Side-chain changes in a minibinder against an archaeal dCTP deaminase

The target was a dCTP deaminase from Archaea.

Target sequence: MLSDGDILRLLGSGELVIENFHRENLTPNGYDLTIAHISIPSKDAEIEEEKAVIPPMTWFLVGTEEVLSLPDDLACDLWIKTSWARKGVISSFGKIDAGFRGNLTLSAFNASRNELDISIGQKFAQMSLIPLHSRAEKGYADRSGNFQDQRGITIEPRKLI

Starting binder sequence: DDDDDDDEIKFMLAMAMMILQRFDHSDRYINEYKEIQKNPDKEKAKEFIKKALKIFAEHGFDDDDQFFFQQLLRRYDRYFS

Structure prediction before any mutation:
Amino acid sequence: MLSDGDILRLLGSGELVIENFHRENLTPNGYDLTIAHISIPSKDAEIEEEKAVIPPMTWFLVGTEEVLSLPDDLACDLWIKTSWARKGVISSFGKIDAGFRGNLTLSAFNASRNELDISIGQKFAQMSLIPLHSRAEKGYADRSGNFQDQRGITIEPRKLI
Amino acid sequence: DDDDDDDEIKFMLAMAMMILQRFDHSDRYINEYKEIQKNPDKEKAKEFIKKALKIFAEHGFDDDDQFFFQQLLRRYDRYFS
Repeated sequence: MLSDGDILRLLGSGELVIENFHRENLTPNGYDLTIAHISIPSKDAEIEEEKAVIPPMTWFLVGTEEVLSLPDDLACDLWIKTSWARKGVISSFGKIDAGFRGNLTLSAFNASRNELDISIGQKFAQMSLIPLHSRAEKGYADRSGNFQDQRGITIEPRKLI
Repeated sequence: DDDDDDDEIKFMLAMAMMILQRFDHSDRYINEYKEIQKNPDKEKAKEFIKKALKIFAEHGFDDDDQFFFQQLLRRYDRYFS
């Protein structure tokens, strides 16, 4: 697991790229990802500025401000921040494969009976960078085949109507 | 109680969406979710949640997934049995 110093070193060498990097988001053993987009498909709502309210019992999406370029020897684990979990937010983020490029779209669920206030610019999830023992034989692009523009991943549900 | 039924179905639908987004980024599932939210239909909800559970059974064996998806299966069986 990479420390803040390890992350800064790899950013300085260019082996790791984090576009829209916020130094204040570093933690001792990870990086806190920033909310840039909120999608509430059940309300046909797409929020890119200020704030939103997630209804009770409602699935939503968060797009990150940060755009990653992971080398072939680093994977990523994601953990929702405790403040959201305490409000009843359930998440299933999974892992980010080595060689991934793009911003992240994070799926989450307000599993409470209360409205959830959420704002652009808040920290949503911490990522931890996990070294592989050796470089991946097939990178992310080689395995997926259909994710050609990793920067073009959208969280907007309006395309579905 | 109708409000409790509504909440349980909404809960299971949200869990189903979290499953479907892990394995399939198709906008079709988002549209189906939205339609059920706008026009509640217990049979459509049942079939949608069943589809998510089937996709899990075919693809999802990650340790991070097991607890989440077992909760959905238990709720589905309890509610629709």

All structures and binding effects described here were predicted by computation, and none was measured.

According to the structural model, M18L, in the binder's first helix, increased binding. Methionine had rested against the target's I90, S91, A108 and F109. Leucine kept these neighbors and also reached the target's W59 and S107, suggesting that its branched shape filled this largely nonpolar site better. The design became the current lead.

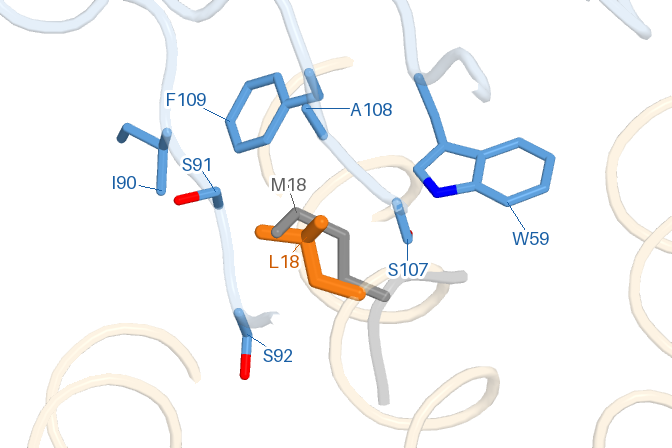
M18L beside the target's W59, I90 and F109, with the old side chain gray, the new one orange and target residues blue. Here and below, any dashes link polar atoms that lie close in one sampled model; the text follows the consensus of the predictions, so the two can differ.

Introducing R22F, farther along that helix, was predicted to lower binding. Arginine had hydrogen-bonded to S92 and lain against G94 in a target loop. Phenylalanine could not form that bond and only grazed the loop, which probably explains the loss. R22 was retained.

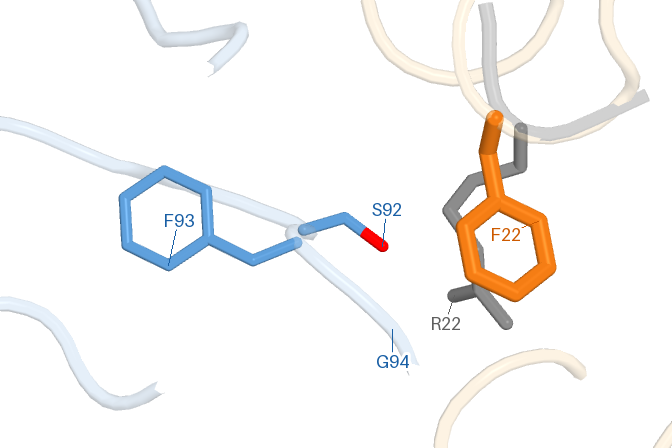
R22F beside the target's S92, F93 and G94.

For the A14G variant, the predicted strength of binding grew. Alanine, in the first helix, had touched the target's W59 and F109, whereas glycine scarcely met them. Removing the methyl group may have let the helix settle against these rings, although no new contact accounted for the gain. A14G joined M18L in the current lead.

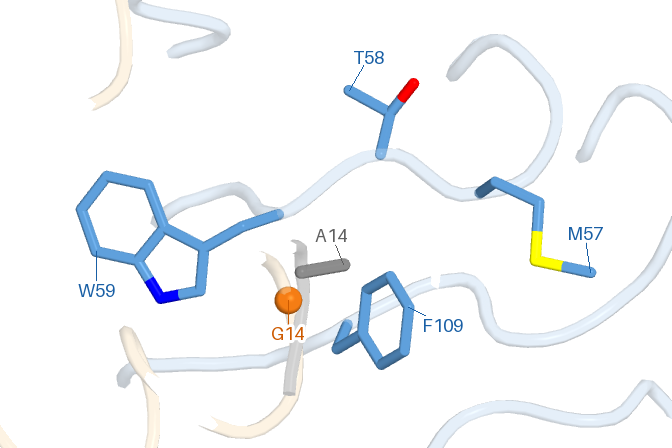
A14G near the target's W59 and F109.

Were the binder to take on Q21S/S26P/F68M, the expected result would be an improvement in binding. At position 21, serine traded glutamine's packing against the target's W59 and S107 for a hydrogen bond to S107. In the second helix, proline met the target's W59 and I153, and in the fourth, methionine reached its I90; neither replaced residue had a steady contact in the current lead. The binder's Q37 also gained hydrogen bonds to the target's T58 and M57 backbone, and its F69 met the target's S92. No single mutation could be credited, and all three were carried forward.

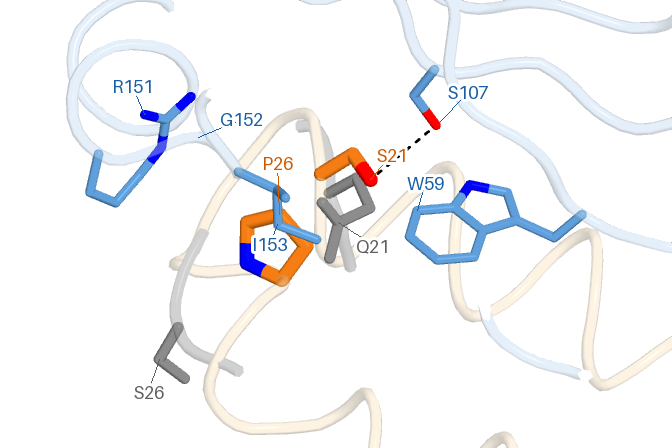
Q21S/S26P with the target's W59, S107 and I153.

With S21V, the modelled hold of the binder on the target was essentially unchanged. Valine gave up the hydrogen bond to the target's S107 and instead leaned against S107 and W59, while the binder's P26 lost touch with W59. The bond therefore appeared dispensable, at least when packing replaced it. The current lead kept S21.

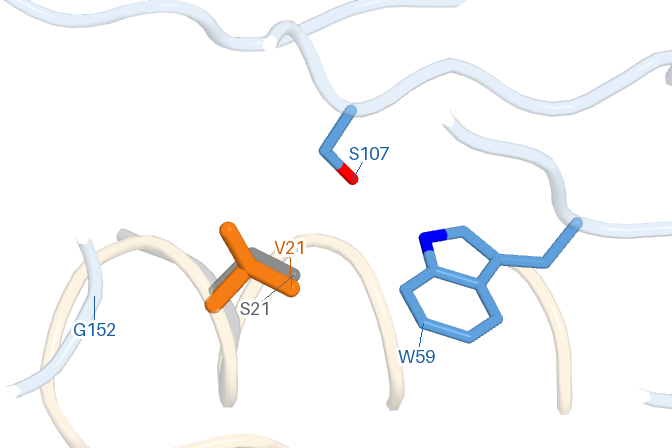
S21V beside the target's W59 and S107.

Carrying L18S, the binder was predicted to attach far less firmly. Leucine had nestled among the target's I90, S91, S107, A108 and F109, but the small, polar serine only brushed the site. The binder shifted, and its M15 came away from the target's I90. Nonpolar bulk at position 18 seemed to anchor the helix, and leucine was kept.

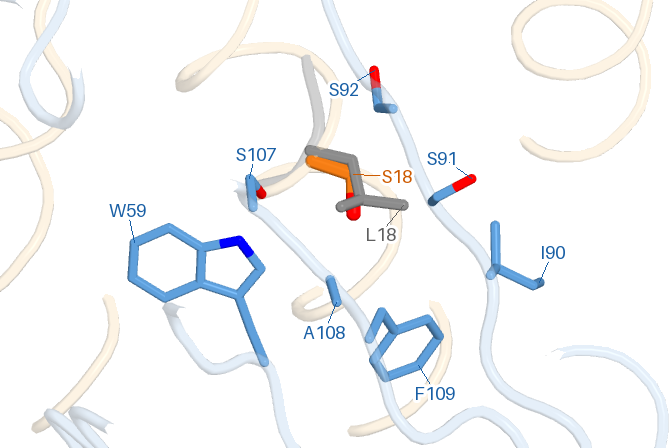
L18S among the target's W59, I90, S107 and F109.

According to the structural model, F11V/G14F/L18F greatly decreased binding relative to the current lead. No reliable placement of the binder emerged, so its new contacts were unknown. Valine shortened a side chain that had covered the target's M57, F109 and A111, while the new phenylalanines added bulk at two first-helix positions facing F109. Crowding was plausible, but the effects could not be separated, and the design was dropped.

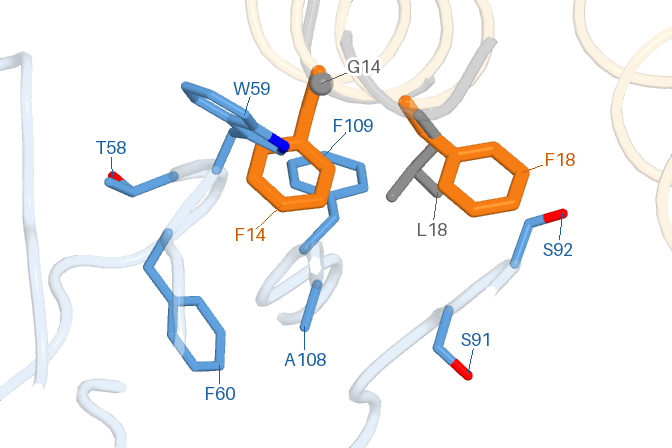
G14F/L18F laid onto the earlier design's pose, near the target's W59 and F109.

Introducing M17Q/L18F/D24E was predicted to lower binding sharply. Glutamine still lay against the target's W59, as methionine had, and binder loop position 24 remained without a steady partner. Phenylalanine kept leucine's neighbors and added the target's W59 and S92, yet the binder moved, separating its M15 from the target's I90 and its R22 from G94. The ring may have been too large, although the polar glutamine could also have contributed. None of these mutations was kept.

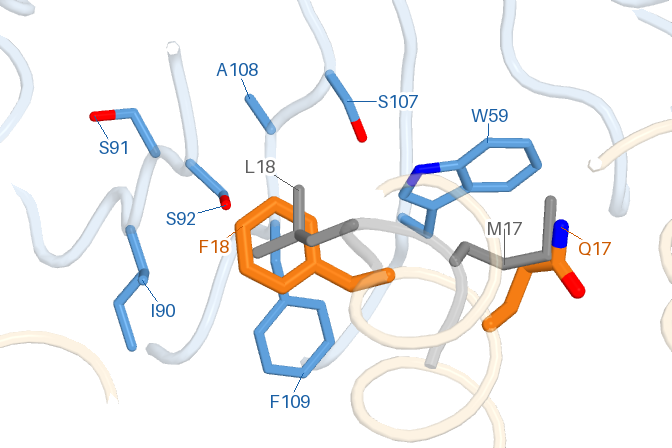
M17Q/L18F beside the target's W59, I90 and F109.

For the Y33K/H59W/D65Q variant, the computed strength of binding shrank markedly, and the binder's position became uncertain. In the current lead, Y33 of the second helix both rested on the target's W59 and hydrogen-bonded to its backbone, while D65, in a loop, bonded to the target's S92. The binder's own H59, in the third helix, had no lasting target contact. Disturbing Y33 or D65 was thus the likelier cause, though neither was tested alone. The design was discarded.

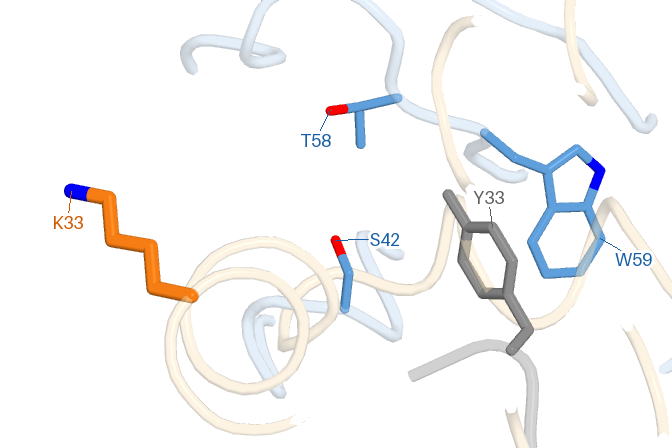
Y33K laid onto the earlier design's pose, near the target's S42, T58 and W59.

Were the binder to take on K10Y/Y33A/M68L, the predicted result would be a large loss of binding. Tyrosine at position 10, in the first helix, met the target's M57 as lysine had. Alanine at position 33 gave up both the packing and the hydrogen bond with the target's W59, and L68 lost the target's I90 as the binder shifted. Suspicion again fell on the removal of Y33, without proof, and the current lead stood.

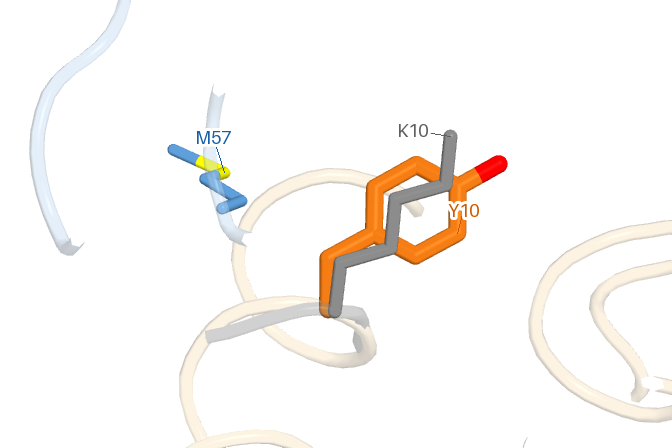
K10Y beside the target's M57.

With M68L alone, the binder's predicted hold stayed about the same. Leucine touched the target's I90 just as methionine had, so either nonpolar side chain appeared to serve. New contacts from the binder's H25 and D27 to the target's I155–P157 stretch brought no evident benefit. M68L by itself was therefore unlikely to explain the preceding loss. M68 was retained.

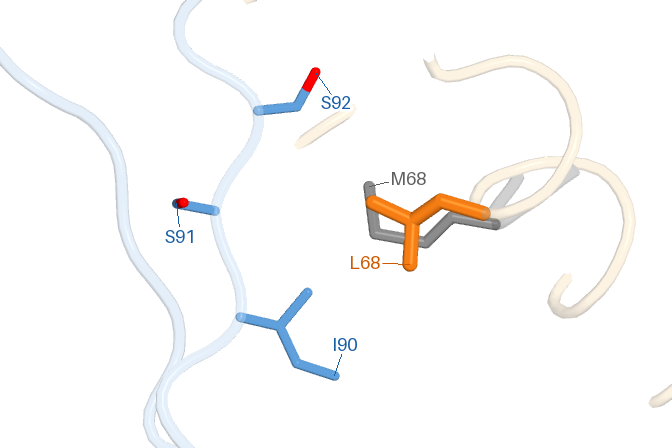
M68L beside the target's I90, S91 and S92.

Carrying R22Q, the binder was expected to attach less firmly. Glutamine, though polar, lost arginine's hydrogen bond and hardly reached the target's S92. The binder's L18 gained a backbone hydrogen bond to S92, but its D65 and F69 lost that residue and its M68 left the target's I90. Together with R22F, this suggested that the loop favored arginine's long, charged, hydrogen-donating side chain, which was kept.

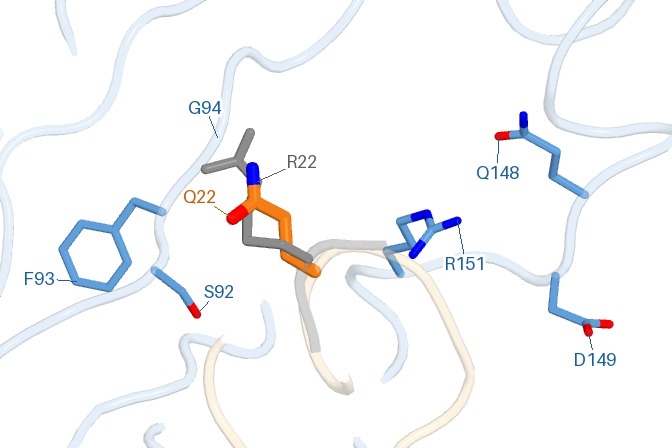
R22Q near the target's S92, F93 and G94.

According to the structural model, M68S decreased binding. Serine made only glancing contact with the target's I90, and the binder's Q37 slipped away from the target's S42. Since leucine had been tolerated, position 68 probably needed enough nonpolar surface to cover I90. Methionine stayed in the current lead.

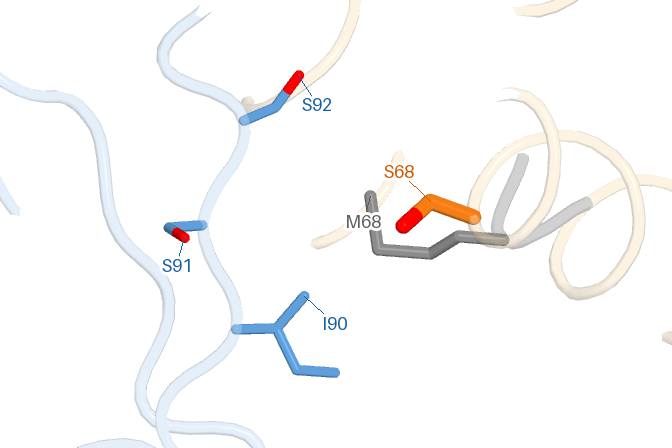
M68S beside the target's I90, S91 and S92.

Introducing D7E, near the start of the first helix, was predicted to leave binding roughly intact. Glutamate preserved aspartate's salt bridge with the target's R113 and additionally touched its M57. Either acid apparently suited the arginine, and the extra length offered no clear advantage. D7 was retained.

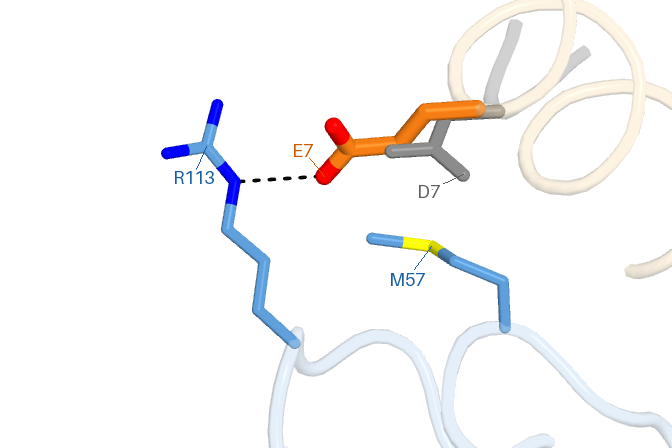
D7E with the target's M57 and R113.

For the G14N/D24Y/F69L variant, the predicted strength of binding shrank. Unlike glycine, asparagine pressed against the target's M57, T58, W59 and F109 and hydrogen-bonded to the backbone of M57 and W59. However, the binder shifted, and its Y33 lost its own bond to that backbone. Position 24 still had no steady partner, and L69, in the fourth helix, lacked phenylalanine's contact with the target's S92. Asparagine may have displaced better interactions than it made, although its effect was not isolated. The design was set aside.

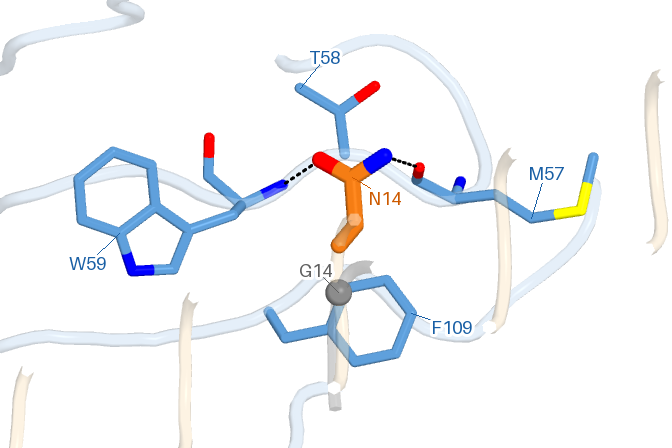
G14N beside the target's M57, T58, W59 and F109.

Were the binder to take on L18T/H25W/Y33Q, the computed result would be a severe loss of binding. The complex could not be modelled with confidence. H25, in a binder loop, had made no steady contact, but the other mutations put smaller polar residues where leucine had met the target's I90 and F109 and tyrosine had met its W59. Either could have been responsible, and the mutations were not adopted.

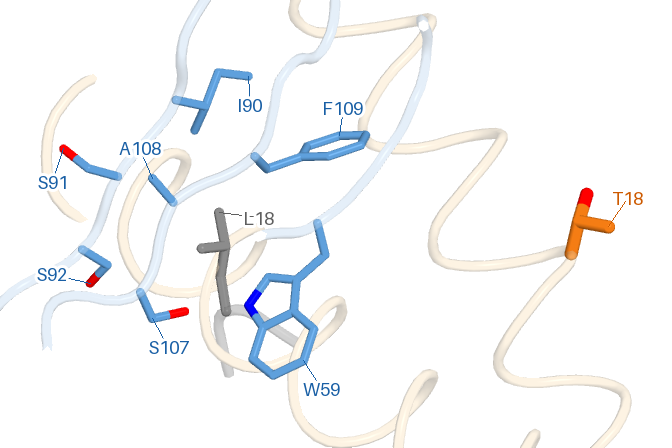
L18T laid onto the earlier design's pose, among the target's W59, I90 and F109.

The best design overall was therefore A14G/M18L/Q21S/S26P/F68M. It was predicted to bind far better than the starting binder, and its interface was modelled with confidence.

Final binder sequence: DDDDDDDEIKFMLGMAMLILSRFDHPDRYINEYKEIQKNPDKEKAKEFIKKALKIFAEHGFDDDDQFMFQQLLRRYDRYFS

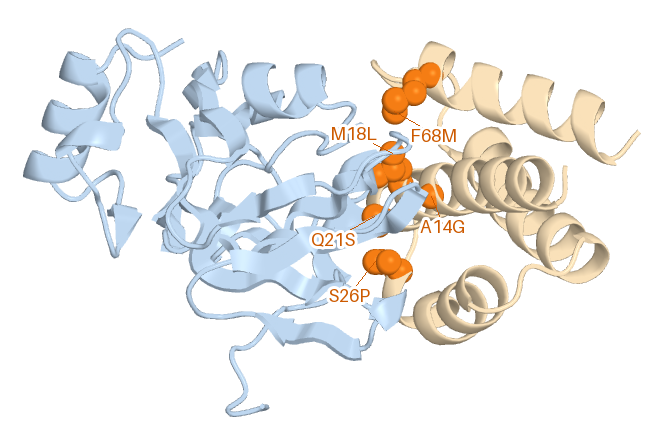
The whole final complex, with the target pale blue, the binder pale orange and side chains that differ from the start as orange spheres.

Against this target, the predictions favored a close nonpolar fit around its M57, W59, I90 and F109. The binder's first helix supplied much of this through F11, M15, M17 and especially L18, with glycine preferred to alanine at position 14. Position 21 accepted serine or valine, and position 68 methionine or leucine. The binder's P26, I30 and Y33 also lay against the target's W59, though none was tested alone.

Among polar contacts, the predictions favored arginine at binder position 22 for the target's S92 and accepted either acid at position 7 for its R113. Salt bridges from the binder's K34 and K38 to the target's D44, and from its D64 to the target's K95, were present but untested.

The clearest changes to avoid were serine at binder position 18 or 68 and phenylalanine or glutamine at 22. Larger side chains at 14, phenylalanine or threonine at 18 and replacements of Y33 were also disfavored, but only in combination with other mutations. Throughout, added contacts were no guarantee of stronger predicted binding, particularly when they came with a shift in the binder's position.